Target, a MULE transposase domain-containing protein from Aphanomyces (possibly a single domain of it): MTLVFALYGGLDVSFEKLSNYFEQINSANPGTHAKVESFGGHFHRSFFLSGFSARAAKYCQPVIALDGTHLKGLMNLNGTLLVASAKDPNNSMLILGLAIVPVENGANWTWFLKHLKQAGVFANNPVVISDRSDKFMQDSTAILCPSILYASYCGQHTEH

Starting design, a 74-residue minibinder: NAIALFFAMILIHMMQQVESGDPGNIEEVRYELDMFKSFFKNFDDPEVRKEFDKMVKKIDKKLDEAEKELKKKQ

The predicted pose of the binder on its target:
């Protein structure tokens, strides 16, 4: 119990293992983007996008949906899951990128979009849609992806 | 706590890759899963270990099925 908290609670052995794991799969699986960051000596946020997703994004329909949600049903989780998804040519839903962030705000959305861009999922200039907050999505999209159309699709807006 | 969540996300994503059925994805997931087992096989928290063992077994089973199907097609 105590050892498990030490492994997960800071820049300890557990954080080192996660960083080393990410380096291994980034090196071995072309196109994989796995990032982990710390703040104040503790886990802060992480991003994961497999090489499969990077390749699949190139042939998906040119619409990427962004959503943020709290995870339920798998574990009691602290934080927010950010998800980028698209539909393949057969109209099947495909999750492209995933992140865990401490809170759903403009800074964390900007960080998520930056890594999605670095992974190449915006290369086909897709329409990026979200039905959550317009403010931090507009700010994030305008800064990182000025040539990409951001749409809060069909006027369905939910303020945060 | 956040690291355990991220491990769960990685394992869920591996399952999606396996379910794609593409031969290149199956090889990549096999490597990712083997490395995951190597680096993280000794979680001492019994609840975390139980959940991860269950997810890993599911992915292993799907990988075995997918690899068997690939051999039939080749």
């Amino acid at each position: 119990m105590t050892l498990v908290f030490a492994l997960y609670g800071g820049l300890d052995v557990s954080f080192e293992k996660l960083s080393n794991y990410f380096e291994q799969i980034n090196s071995a699986n072309p196109g994989t983007h796995a990032k982990v960051e710390s703040f104040g000596g503790h886990f802060h946020r992480s991003f994961f996008l497999s090489g499969f997703s990077a390749r699949a994004a190139k042939y998906c329909q040119p619409v990427i949906a962004l959503d943020g949600t709290h995870l339920k049903g798998l574990m009691n989780l602290n934080g927010t899951l950010l998800v980028a998804s698209a539909k393949d040519p057969n109209n099947s839903m495909l999750i492209l990128g995933l992140a865990i962030v401490p809170v759903e705000n403009g800074a964390n959305w900007t960080w998520f979009l930056k890594h999605l861009k670095q992974a190449g999922v915006f290369a086909n200039n897709p329409v990026v849609i979200s039905d959550r907050s317009d403010k931090f999505m507009q700010d994030s999209t305008a800064i990182l992806c000025p040539s990409i159309l951001y749409a809060s699709y069909c006027g369905q807006h939910t303020e945060h | 706590n956040a690291i355990a969540l991220f491990f769960a996300m990685i394992l869920i994503h591996m399952m999606q890759q396996v379910e794609s059925g593409d031969p290149g994805n199956i090889e990549e997931v096999r490597y990712e899963l083997d490395m995951f087992k190597s680096f993280f096989k000794n979680f001492d928290d019994p609840e975390v270990r139980k959940e991860f063992d269950k997810m890993v077994k599911k992915i292993d089973k799907k990988l075995d099925e997918a690899e068997k199907e690939l051999k039939k097609k080749q």

The site is largely hydrophobic. The binder's first helix lies against target strand residues including F43, F48, L81, L98 and I100. Its second runs along the target helix bearing Y21 and I25, and forms a salt bridge with target R55.

All structures and binding effects here are computed, not measured, and may be mistaken. Mutations are always in the binder, and each variant is built on and compared with the incumbent, the best design so far.

## Variant 1

What happens with N1S and G24D together?

Prediction: The variant scores far below the incumbent. Neither original residue touches the target consistently, and the variant has no reliable placement, so contacts cannot explain the loss.

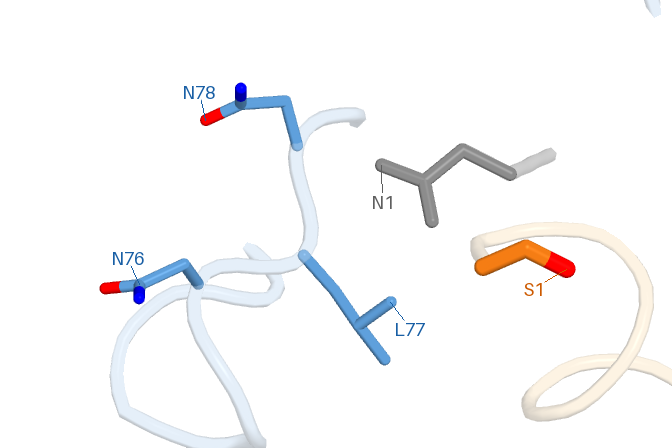
N1S near target N76, L77 and N78, with the old side chain gray, the new one orange and target residues blue. Throughout, dashed lines are the polar contacts of just the one model drawn; a bond that most other predictions lack is treated as absent in the text.

## Variant 2

How do A4I and E32T fare?

Prediction: Predicted affinity falls sharply. A4 makes no regular contact, but E32 rests on target I25 and hydrogen-bonds to target N29. Threonine may be too short for that role, though the new pose is uncertain and either mutation could be responsible.

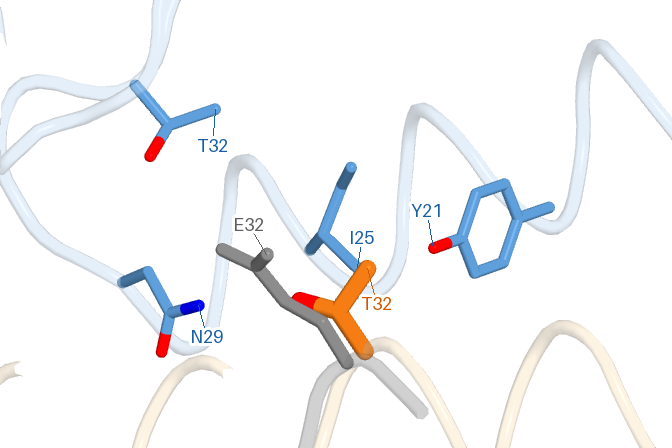
E32T, overlaid on the incumbent's pose, with target Y21, I25 and N29.

## Variant 3

What about Q17L with G24D?

Prediction: The pair is expected to hurt badly. Q17 lies against target F52, and no dependable model shows where leucine goes. Both variants containing G24D fare very poorly, perhaps because glycine suits the start of helix 2, but neither isolates it.

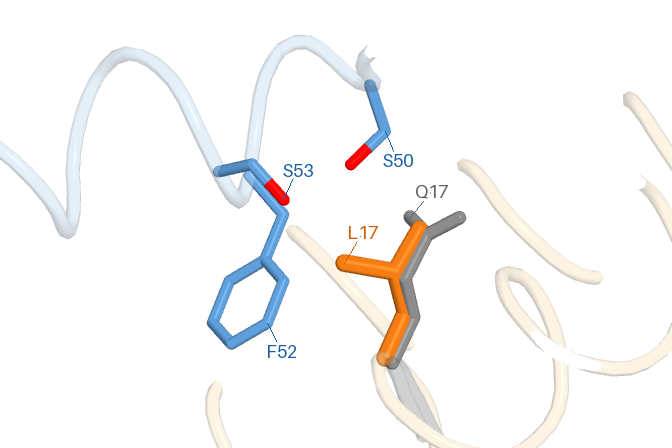
Q17L, overlaid on the incumbent's pose, with target S50, F52 and S53.

## Variant 4

What does N1S do alone?

Prediction: It scores below the incumbent. N1 has no lasting target contact and the variant's placement is unreliable, leaving the cause unclear.

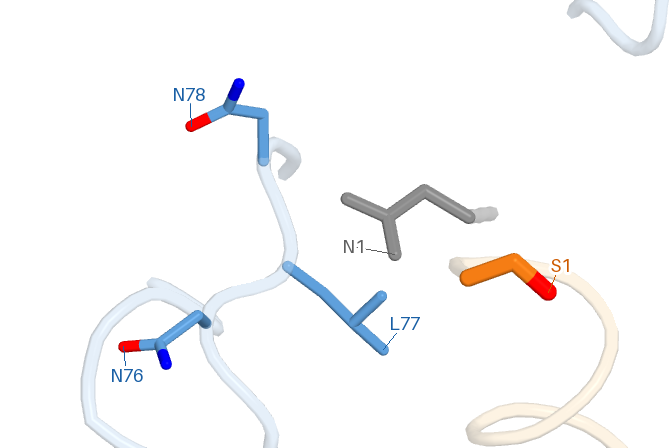
N1S beside target N76, L77 and N78.

## Variant 5

How does the combination H13M, S20G and E28H compare?

Prediction: It is expected to reduce affinity. H13 hydrogen-bonds to target S50 and S53, S20 touches target F52, and E28 pairs with target R55. Methionine bonds poorly to hydroxyls, glycine lacks a side chain and histidine lacks the negative charge. Any could matter, but the pose is too uncertain to tell.

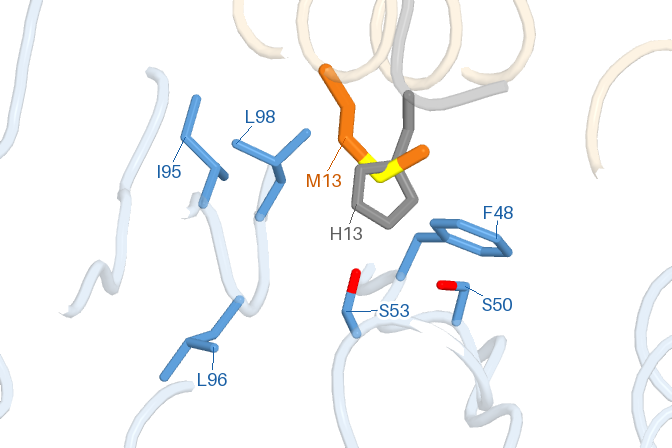
H13M with target F48, S50, S53 and I95.

## Variant 6

What follows from L5M, M9F and E51V?

Prediction: They are predicted to destabilize the complex. In the incumbent, L5 meets target L71, M9 meets target L81 and L98, and E51 has no regular partner. Without a trustworthy new pose, the mutations cannot be separated.

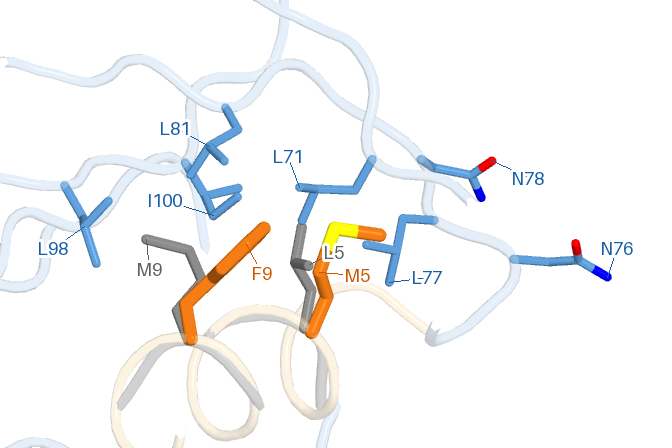
M9F and L5M, overlaid on the incumbent's pose, with target L71, L81 and L98.

## Variant 7

What is the effect of I3M and I12Y?

Prediction: Predicted affinity falls steeply. I3 sits against target F43, while I12 is not a steady part of the interface. The variant's placement is uncertain, so neither substitution can be singled out.

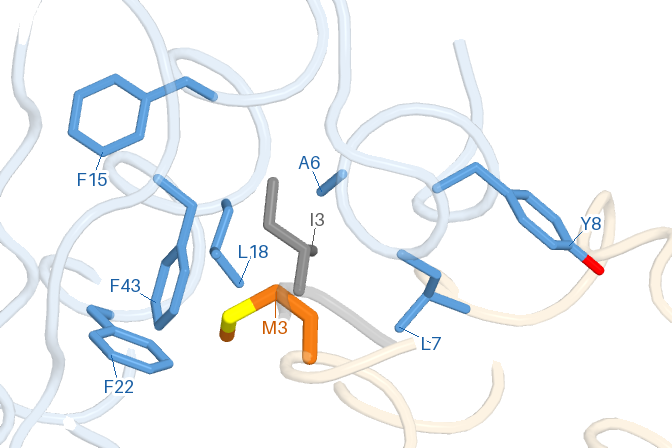
I3M with target Y8, L18 and F43.

## Variant 8

How does A2R compare?

Prediction: It is expected to hurt. A2 has no persistent contact and the variant finds no reliable pose. A long, charged side chain may fit poorly beside this hydrophobic surface, but that is conjecture.

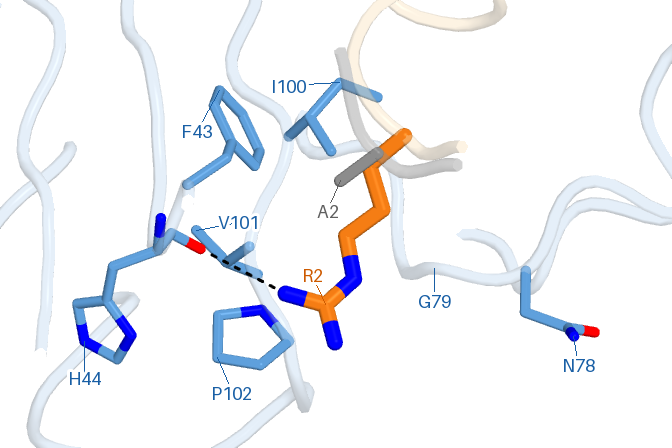
A2R near target F43, G79 and I100.

## Variant 9

What does F52W, in the binder's third helix, do?

Prediction: It scores above the incumbent and replaces it. Neither ring touches the target consistently, although binder F7 gains contact with target Y21. The effect may be indirect, through packing among the binder's own helices.

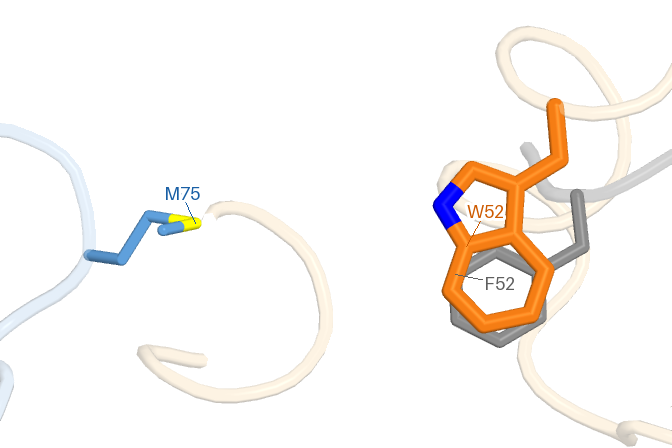
Binder F52W with target M75.

## Variant 10

What happens with L5Q and N25A?

Prediction: The pair is expected to enhance affinity greatly, and both mutations are carried forward. Q5 keeps leucine's contact with target L71 but loses target L81. A25 stays against target F52 while giving up asparagine's hydrogen bond to target R55.

Meanwhile, binder D22 forms a salt bridge with that arginine, binder E28 hydrogen-bonds to the backbone of target F52, and binder H13 trades contact with target F52 for target I95. The smaller alanine may let this edge settle into better polar pairings, though neither mutation is tested alone.

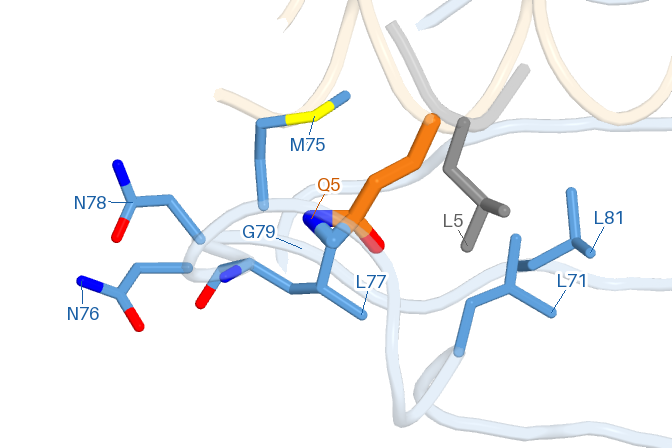
L5Q with target L71, G79 and L81.

## Variant 11

How does M9F fare by itself?

Prediction: Predicted affinity falls. Phenylalanine touches target L81 and L98 just as methionine does, but binder M35 loses target I25. The rigid ring may fit between the leucines less well than a flexible chain, consistent with variant 6.

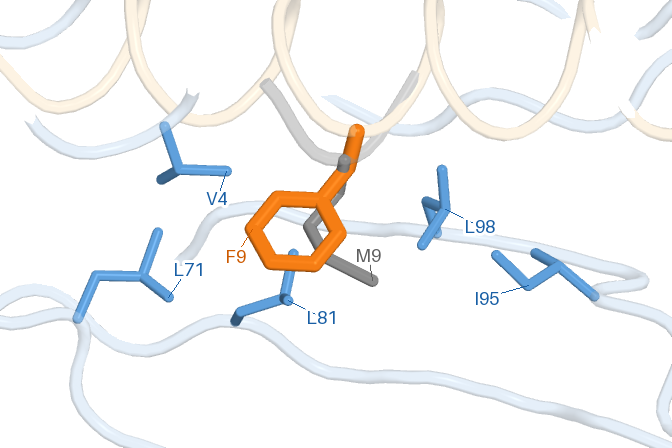
M9F with target L81, I95 and L98.

## Variant 12

What is the effect of F6M?

Prediction: It is predicted to destabilize the complex severely. F6 nestles among target F22, S46, L98, A99 and I100. Methionine exchanges target L98 and A99 for F47 and F48, the binder shifts, and binder Y31 loses target Q24 and I25. The broad ring probably fixes the helix in this pocket.

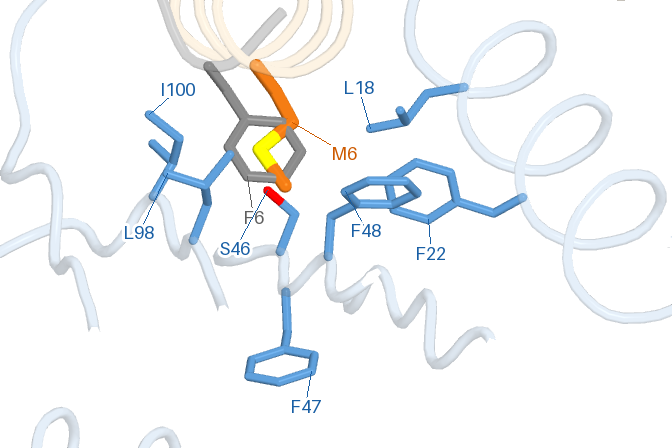
F6M among target F22, F48, L98 and I100.

## Variant 13

What about I3P, M35L and E51I together?

Prediction: The variant scores far below the incumbent. P3 keeps target F43 and adds S14, L35 keeps target Y21 but loses I25, and I51 only grazes target L74. Binder E28 and Y31 also lose hydrogen bonds to the target. The interface seems to loosen, with no single mutation clearly responsible.

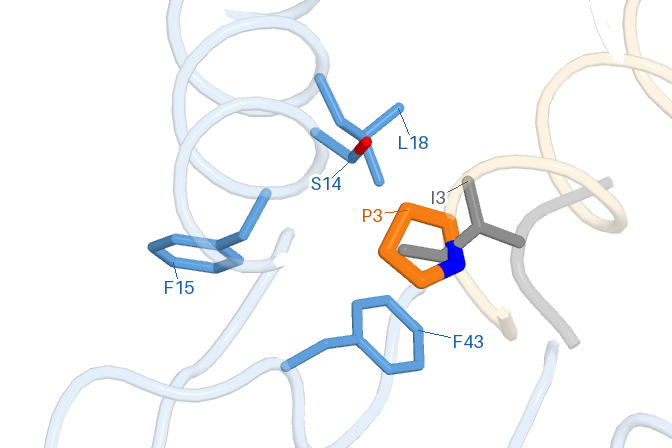
I3P with target S14, L18 and F43.

## Variant 14

What comes of Y31I, M35L and W52L?

Prediction: They are expected to help, and this becomes the incumbent. I31 gives up tyrosine's hydrogen bond to target Q24 and only brushes target A28 and N29. L35 keeps methionine's contacts with target Y21 and I25 and adds Q24. Binder L52 stays off the interface.

Binder A2 gains target L71 and G79, and binder I3 gains target Y8, though binder E28 and E32 lose backbone-mediated hydrogen bonds. Smaller side chains may let the helices reseat. M35L also appears in variant 13, so any benefit from it seems to depend on context.

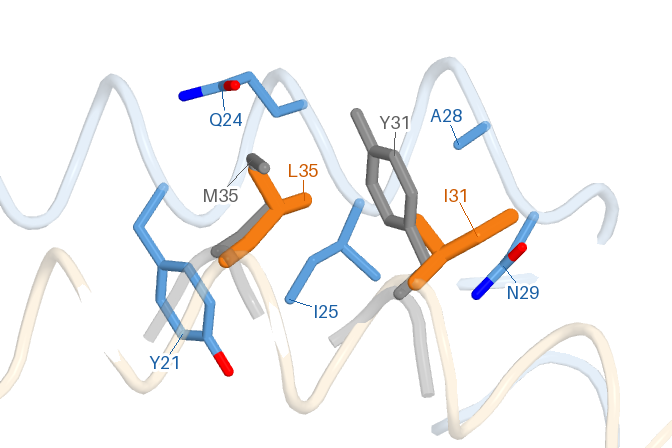
M35L and Y31I with target Y21, Q24, I25 and A28.

## Variant 15

How do F6M, E32M and N42E compare?

Prediction: They are expected to reduce affinity sharply. M6 loses target L81, L98 and A99, and the binder shifts again. M32 reaches target F48 but forfeits glutamate's hydrogen bond to target N29, while E42 touches target K17 as asparagine does. F6M is the likeliest cause, given variant 12.

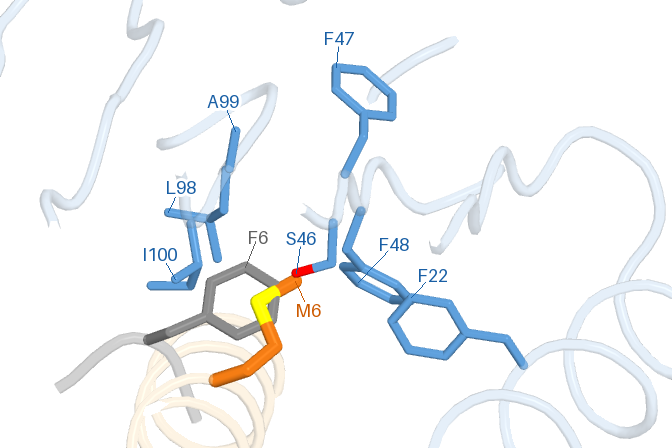
F6M with target F22, L98, A99 and I100.

## Variant 16

What happens when I3P is paired with N42E?

Prediction: Predicted affinity is essentially unchanged, and the incumbent stays. E42 adds a salt bridge to target K17, but P3 loses isoleucine's contacts with target Y8, L11 and F43, and binder F6 loses target F48 and L81. The charge pair may offset the lost packing.

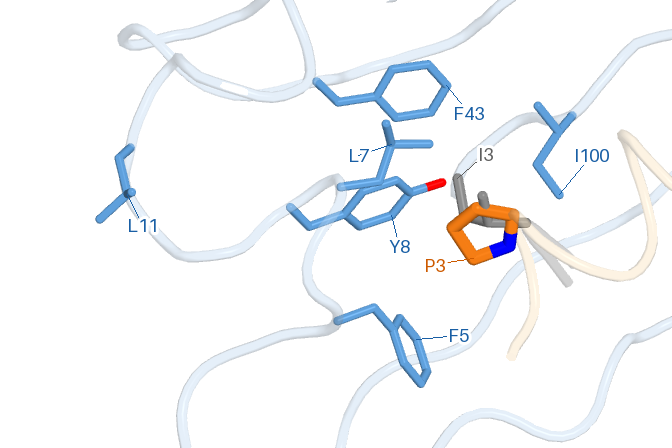
I3P near target Y8, L11 and F43.

## Variant 17

What does F43Y, in a binder loop, do?

Prediction: It scores about level with the incumbent and is not kept. Both rings lie against target L11 and V13, and contacts elsewhere show gains as well as losses. The added hydroxyl finds no target hydrogen bond, which may explain the tie.

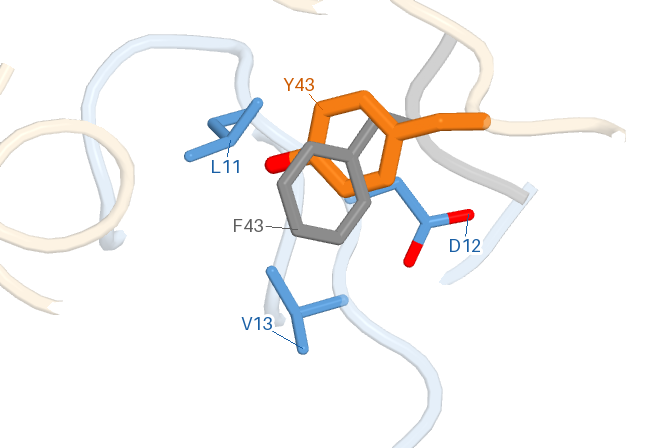
Binder F43Y with target L11, D12 and V13.

## What the predictions favor

Variant 14 is best overall, scoring far above the starting design with a confidently modelled interface. It carries L5Q, N25A, Y31I, M35L and F52L.

Final sequence: NAIAQFFAMILIHMMQQVESGDPGAIEEVRIELDLFKSFFKNFDDPEVRKELDKMVKKIDKKLDEAEKELKKKQ

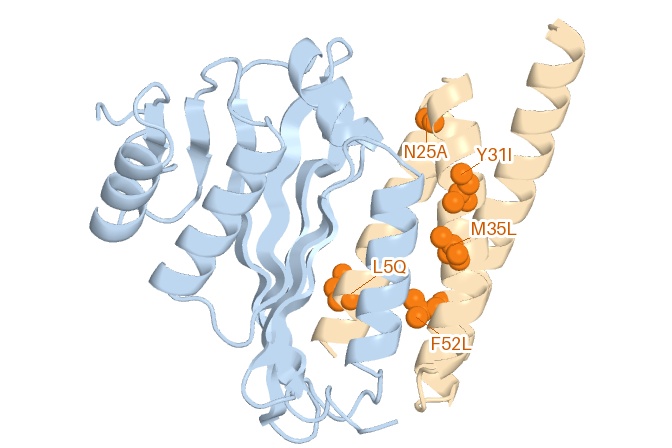
The final complex, with the target pale blue, the binder pale orange and side chains that differ from the start as orange spheres.

The predictions favor an aromatic anchor at binder position 6, among target F22, F48, L98 and I100, and flexible methionine at position 9, against target L81 and L98. Binder I3, F7 and I10 extend this hydrophobic face. On helix 2, binder L35, F36 and F39 cover target Y21, and either phenylalanine or tyrosine serves at binder position 43.

The favored design is polar around the rim: binder H13 bonds to target S50 and S53, binder Q16 to the target backbone, binder E28 to target R55, and binder E32 to target N29. Glutamine at binder position 5, alanine at 25 and aliphatic residues at 31, 35 and 52 are supported only in their combinations.

The models argue most clearly against F6M, and also against M9F, A2R and N1S, the last two with uncertain poses. G24D and replacements of binder H13, E28 or E32 deserve caution, though each is seen only alongside other mutations.